Biochemist: The target is a NIPSNAP domain-containing protein from Chloroflexota.

Target sequence: MIYELRTYWAHPGKIEALHHRFRSLTLDIFARRGMQVVGFWTPQPATPETGDLVYLMAFSDAAAKEIAWEGFRADPEWQAGKAASEVDGPLVAQIVSTLLEPTDYSPLR

Starting minibinder: SEDDRKVALAMSRISDLIEEVDYNPAGQGKLEAAVARAGKEFSDSMKERAAERLIRYFKAGLISEPELKRLLEILFSYR

The predicted pose of the binder on its target:
Amino acid sequence: MIYELRTYWAHPGKIEALHHRFRSLTLDIFARRGMQVVGFWTPQPATPETGDLVYLMAFSDAAAKEIAWEGFRADPEWQAGKAASEVDGPLVAQIVSTLLEPTDYSPLR
Amino acid sequence: SEDDRKVALAMSRISDLIEEVDYNPAGQGKLEAAVARAGKEFSDSMKERAAERLIRYFKAGLISEPELKRLLEILFSYR
Repeated sequence: MIYELRTYWAHPGKIEALHHRFRSLTLDIFARRGMQVVGFWTPQPATPETGDLVYLMAFSDAAAKEIAWEGFRADPEWQAGKAASEVDGPLVAQIVSTLLEPTDYSPLR
Repeated sequence: SEDDRKVALAMSRISDLIEEVDYNPAGQGKLEAAVARAGKEFSDSMKERAAERLIRYFKAGLISEPELKRLLEILFSYR
């Protein structure tokens, strides 16, 4: 297994809308498309350096990850729901993604 | 194959950086550096496969035509 750590920064005043979009739209699309989420976390405390929301995805390999995200970005339900959620402006100011290979001592491998 | 795995890892990183630049253009240097690394390390056949993936990103609307041309120039800058 390979893992992807994603860190999101929300625009001012948009963090609750971002949480709502994950709850009401994004997680359902992940499930329908077979995209496995390990977990979601909020940094404590959240600072400009930590980001506002962090989550970990699991994929069989890097090719599977690329194919999965390509399909997600092109998904009509996602495109429509993202546009609807952003009628008052974009929610996300920045995303950073890190691809992670587990160590041999990791509980998740 | 080993070449398949190397191309997959590099293109996975490049696609992530394309997304990051869409949100924050300050990441352009990281994107170009990742493509340059592939150009330096890949065989000619691996570069052709990477180019096909970049063309696919353009056709999917993930990058513009000027961006495609720039990334291809960087990829093939090592001969």

Structural biologist: All the structures and binding outcomes here are predictions from modeled target-binder complexes, not measurements.

Biochemist: What does A8S do in the binder's first helix, where A8 rests against target A63?

Structural biologist: It is predicted to be tolerated, scoring about level with the starting design, which remains the baseline. The serine only grazes target A62 and A63, so the alanine's contact probably contributes little.

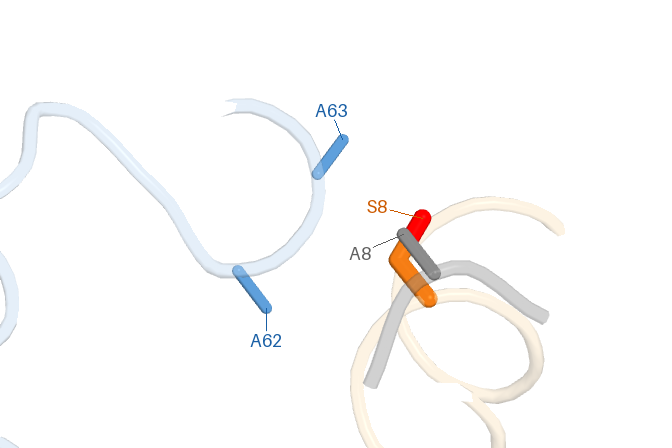
Binder substitution A8S, with the old side chain in gray, the new one in orange, and target A62 and A63 in blue. In every panel, a dashed line is a polar contact in that particular model; the text goes by what most predictions agree on, which may be fewer bonds.

Biochemist: What about D22S? Binder D22, in the same helix, has no lasting contact with the target.

Structural biologist: Predicted binding is improved, and D22S joins the baseline. The serine makes no lasting contact either, but binder S12 gains a backbone hydrogen bond with target K65, and binder Y23 now meets target A93. Any benefit seems indirect, perhaps through how the helix settles.

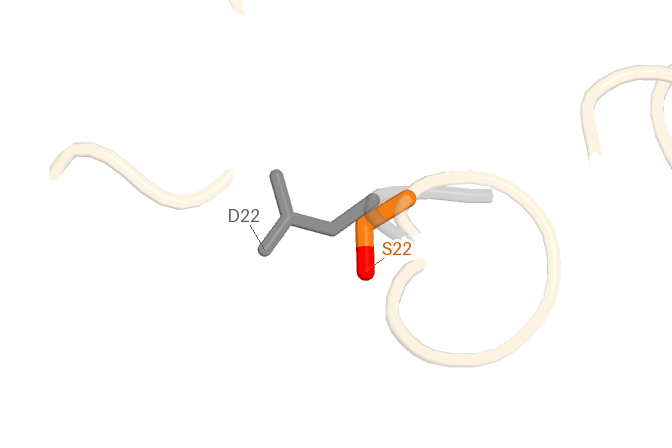
Binder substitution D22S, with no target residue near enough to be drawn.

Biochemist: Binder D16, also in helix 1, forms a salt bridge with target K65 and touches and hydrogen-bonds to target S97, though it lies near the like charge of target E4. How does D16L fare?

Structural biologist: It scores far below the baseline, and the binder can no longer be placed reliably. Leucine would remove the repulsion but can form neither polar bond, which suggests those bonds outweigh the cost of the neighboring acid.

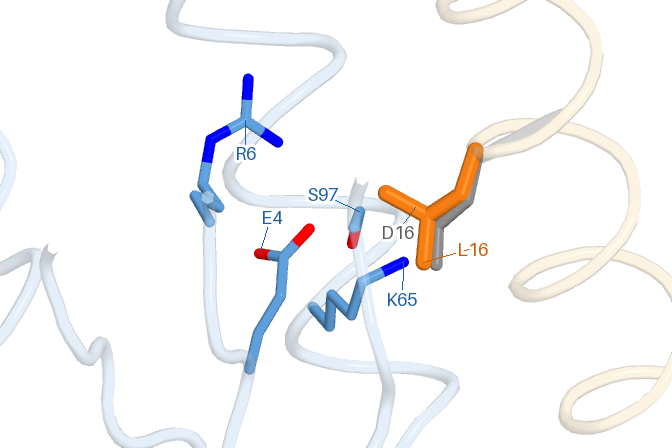
D16L laid onto the earlier design's pose, with target E4, R6, K65 and S97.

Biochemist: And Y23V? That tyrosine, at the end of binder helix 1, lies against target V92, A93, Q94 and I95.

Structural biologist: This variant is superior by the score, so Y23V is carried forward with D22S. Valine covers the same four residues. Binder E19 gains contact with target R73, and binder R56 and Y57 with target E70, while the backbone hydrogen bond between binder S12 and target K65 disappears. A compact hydrophobic group may suit this largely nonpolar stretch of loop and strand while letting the rest of the binder sit closer.

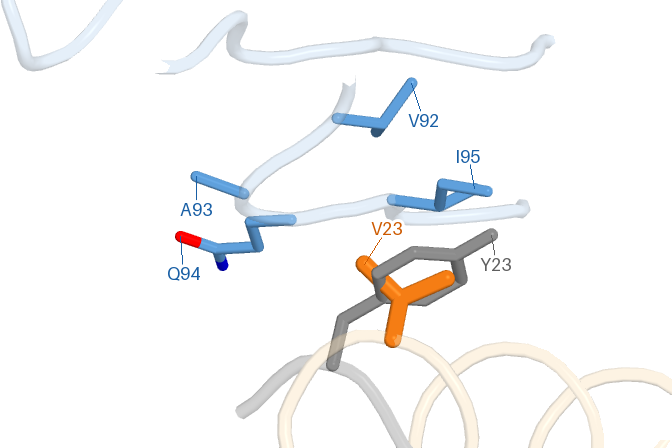
Y23V beside target V92, A93, Q94 and I95.

Biochemist: What happens with D16R, replacing the binder aspartate that bonds to target K65 and S97 near target E4?

Structural biologist: It is expected to hurt badly, and no dependable binding arrangement emerges. Arginine could in principle pair with target E4, but it brings a long, positive side chain to target K65. As with leucine, losing the aspartate's bonds is the likely problem.

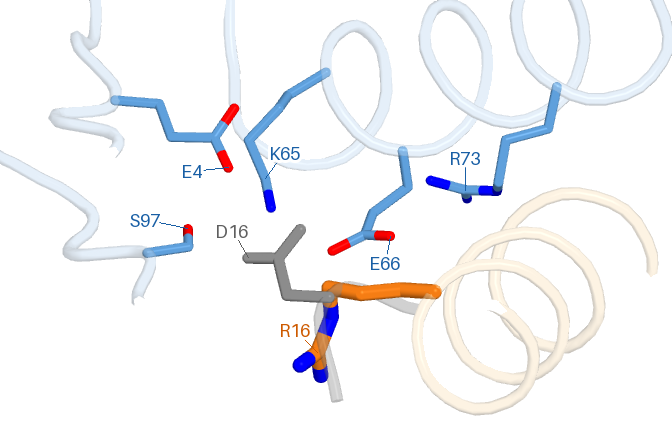
D16R with target E4, K65, E66, R73 and S97.

Biochemist: Binder S15, in helix 1, has a backbone hydrogen bond with target R73. What is the prediction for S15Y?

Structural biologist: It scores below the baseline. The tyrosine lies against target E66, E70 and R73, hydrogen-bonding to that arginine and to the backbone of E70. However, binder A8 loses target A63, binder E19 loses target I95, and binder R53 loses a salt bridge with target E70. The ring apparently makes its own contacts at the expense of the surrounding fit.

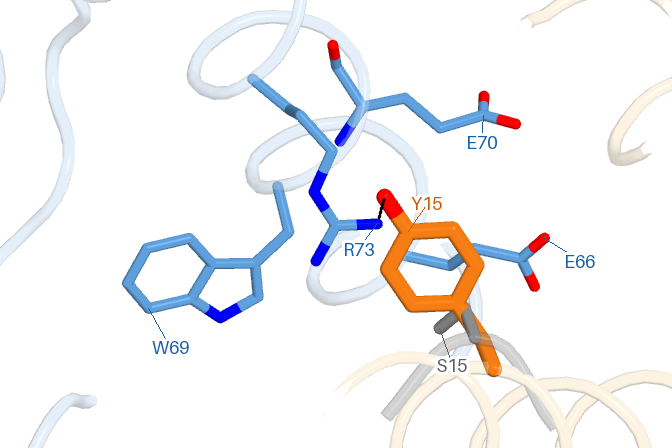
S15Y with target E66, W69, E70 and R73.

Biochemist: How about L9F, where the leucine in binder helix 1 only brushes target A62 and L99?

Structural biologist: Predicted binding is sharply reduced. Phenylalanine presses against both residues, and binder S12 reaches target A62, but binder R56 and L62 lose their close fit against target E70. Extra bulk here may tilt the binder away from contacts elsewhere.

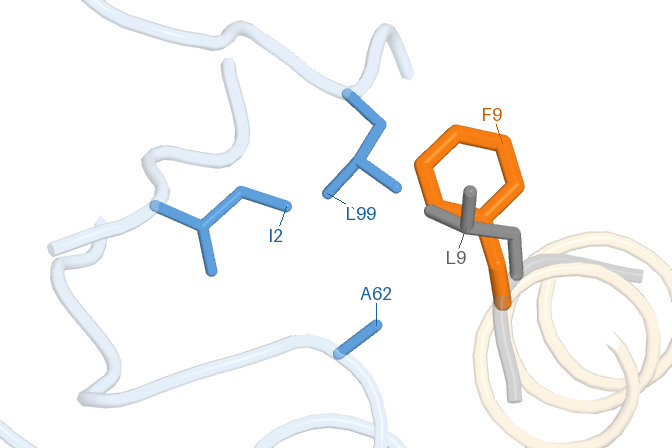
L9F with target I2, A62 and L99.

Biochemist: Binder N24, in the loop after helix 1, has marginal contact with target A93 and Q94. What does N24Y do?

Structural biologist: The variant is inferior by the score. Tyrosine settles against target Q94, while binder E19 loses target R73 and binder Y57 and L62 lose target E70. The gain at the edge probably fails to repay those losses along the target's helix.

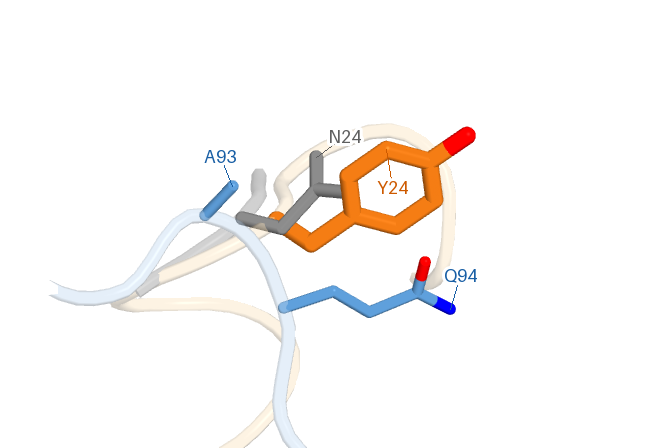
N24Y beside target A93 and Q94.

Biochemist: And M11K? The methionine in binder helix 1 just skims target E66.

Structural biologist: It is predicted to be very damaging, and the binder's placement becomes uncertain. So slight a contact does not explain the result. Methionine might support the binder's own hydrophobic packing, where a charge would be unwelcome, but that is conjecture.

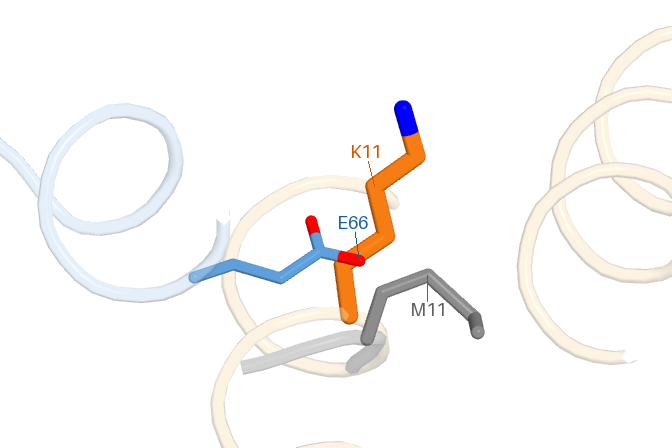
M11K laid onto the earlier design's pose, with target E66.

Biochemist: Returning to binder N24 and its light touch on target A93 and Q94, how does N24K compare with the baseline?

Structural biologist: It is expected to hurt. Lysine contacts target Q94 and hydrogen-bonds to it, with no evident loss elsewhere, so the contacts leave this unexplained. Since tyrosine also falls short, asparagine may suit the backbone turn where the helix ends.

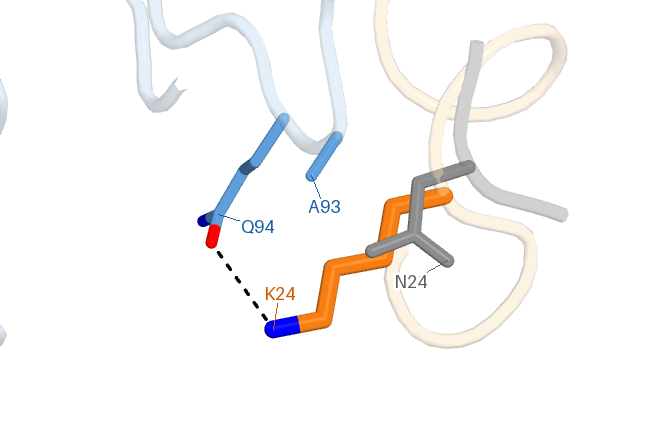
N24K beside target A93 and Q94.

Biochemist: In binder helix 3, Y57 hydrogen-bonds to target E66 and leans on target E70. What comes of Y57K?

Structural biologist: It is predicted to be advantageous, and the baseline now carries D22S+Y23V+Y57K. Lysine forms salt bridges with both glutamates. Binder R56 also gains a bridge to target E66, although binder R53 gives up its bridge to target E70. The two acids sit about a helical turn apart, making a negative patch that a flexible, positive side chain probably matches better than tyrosine does.

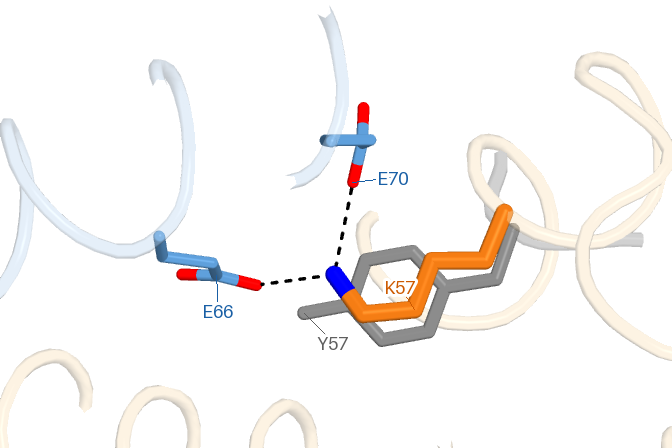
Y57K with target E66 and E70.

Biochemist: Binder R53, in that same helix, has a salt bridge with target E66. What about R53K?

Structural biologist: That variant scores far below the baseline. The lysine holds no stable contact with the target. The bridges from binder R56 to target E66 and binder K57 to target E70 also go, as does binder E19's contact with target R73. New contacts from binder L9, S12 and R13 to target A62, K65 and S97, respectively, do not compensate. Charge alone seems insufficient here, and arginine's reach and broad hydrogen-bonding tip may hold the network together.

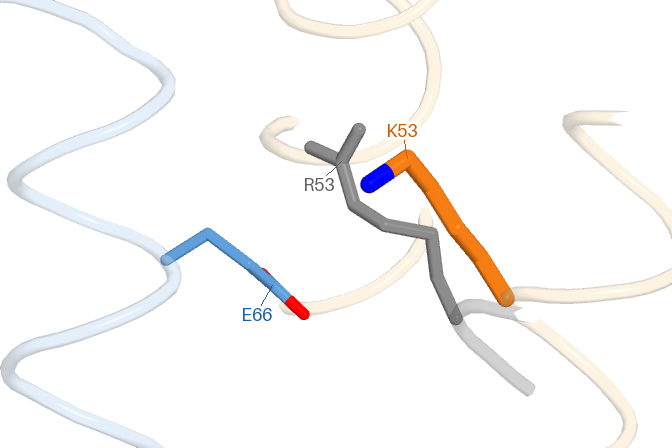
R53K with target E66.

Biochemist: What does E67Q do? Binder E67 is in helix 4 and makes no persistent contact with the target.

Structural biologist: Predicted binding is greatly reduced. Glutamine makes no persistent contact either. Binder R56 loses its bridge to target E66, and binder S15 gains a hydrogen bond to that glutamate. These shifts hardly account for so large a drop, though the original charge might help organize the binder itself.

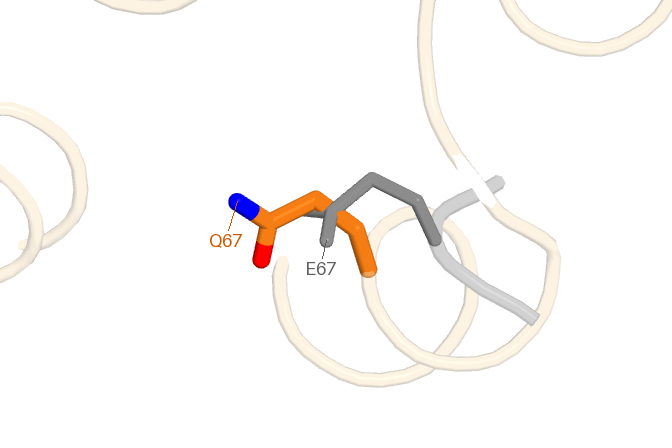
Binder substitution E67Q, with no target residue close enough to show.

Biochemist: Binder L62 sits in a loop against target E70, R73 and A74. How does L62E turn out?

Structural biologist: By the score, it is inferior to the baseline. Glutamate keeps contact with target R73 and forms a salt bridge to it, while binder R13 and S15 gain hydrogen bonds to the target's S97 backbone and E66, respectively. But the bridges from binder R56 to target E66 and binder K57 to target E70 break. Target R73 also loses binder E19 and ends up near the like charge of binder K57. A neutral leucine probably fits among these charges without disturbing their pairing.

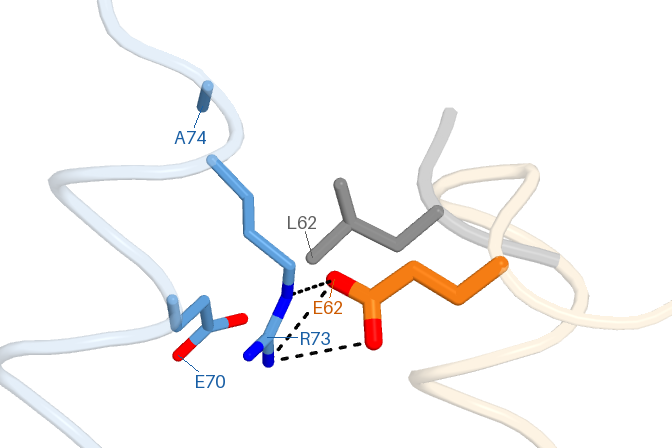
L62E with target E70, R73 and A74.

Biochemist: And K57L, at the binder lysine that bridges to target E66 and E70?

Structural biologist: It is expected to hurt severely. Leucine finds no regular partner on the target, and binder R56 loses its bridge to target E66, although binder S15 gains a hydrogen bond there. Taken with tyrosine and lysine, this suggests that the position needs a polar group to engage the acids, preferably a positive one.

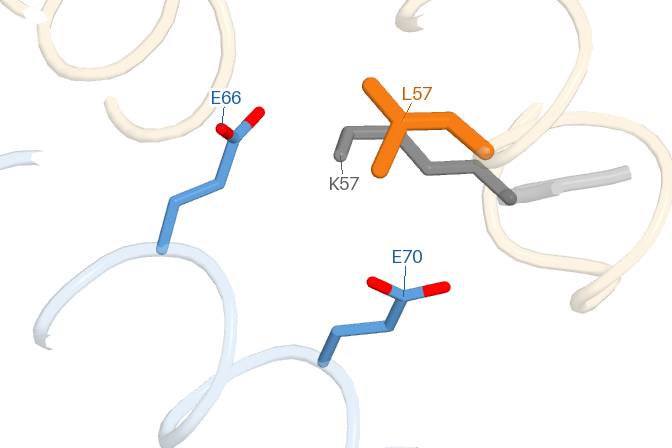
K57L with target E66 and E70.

Biochemist: In the current baseline, binder S15 only grazes target E66. What is the effect of S15R?

Structural biologist: The variant is far inferior by the score, with no trustworthy placement on the target. Although arginine could complement the nearby acids, both it and tyrosine fall short of serine, which points to limited room at this position.

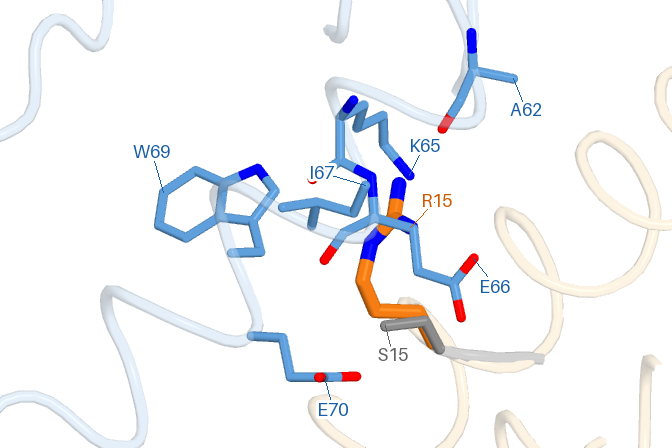
S15R laid onto the earlier design's pose, with target A62, K65, E66, I67, W69 and E70.

Biochemist: How does D16R fare with Y57K now present? Binder D16 still bonds to target K65 and S97, close to target E4.

Structural biologist: It again scores far below the baseline and yields no reliable arrangement. The preference for aspartate holds in both backgrounds, probably because of the same salt bridge and hydrogen bond.

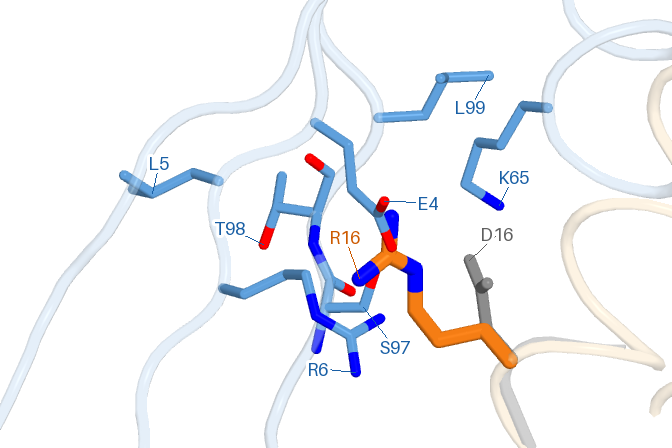
D16R laid onto the earlier design's pose, with target E4, L5, R6, K65, S97, T98 and L99.

Biochemist: Which design is best overall?

Structural biologist: The one carrying D22S+Y23V+Y57K, which scores far above the starting design and has a confidently predicted interface.

Its sequence: SEDDRKVALAMSRISDLIEEVSVNPAGQGKLEAAVARAGKEFSDSMKERAAERLIRKFKAGLISEPELKRLLEILFSYR

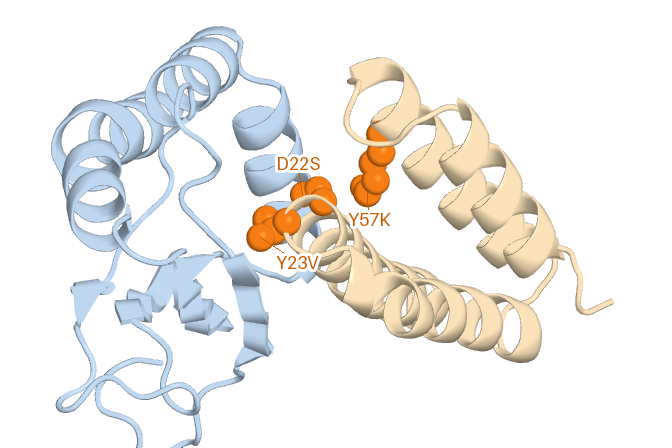
The whole final complex, with the target in pale blue, the binder in pale orange, and the side chains from D22S+Y23V+Y57K as orange spheres.

Biochemist: What does this target want from a binder?

Structural biologist: Along binder helix 1, the predictions favor aspartate at 16 for target K65 and S97, and a compact hydrophobic valine at 23 for target V92 through I95. Serine is preferred to aspartate at 22, apparently indirectly. Binder S12 hydrogen-bonds to target K65, binder E19 bridges to target R6, and binder E20 meets target I95 and the S97 backbone, though no variant tests those three positions.

From binder helix 3, they favor a positive cluster facing target E66 and E70: arginine at 53, lysine at 57, and the untested arginine at 56. In the following loop, leucine at 62 supplies a nonpolar surface against target E70, R73 and A74.

They disfavor larger side chains at binder positions 9, 15 and 24, even when these add local contacts. They also argue against lysine at 11 or 53, leucine at 57, glutamate at 62, and giving up the binder's acids at 16 or 67. A new contact is expected to be worth little if it disrupts the existing fit around target E66, E70 and R73.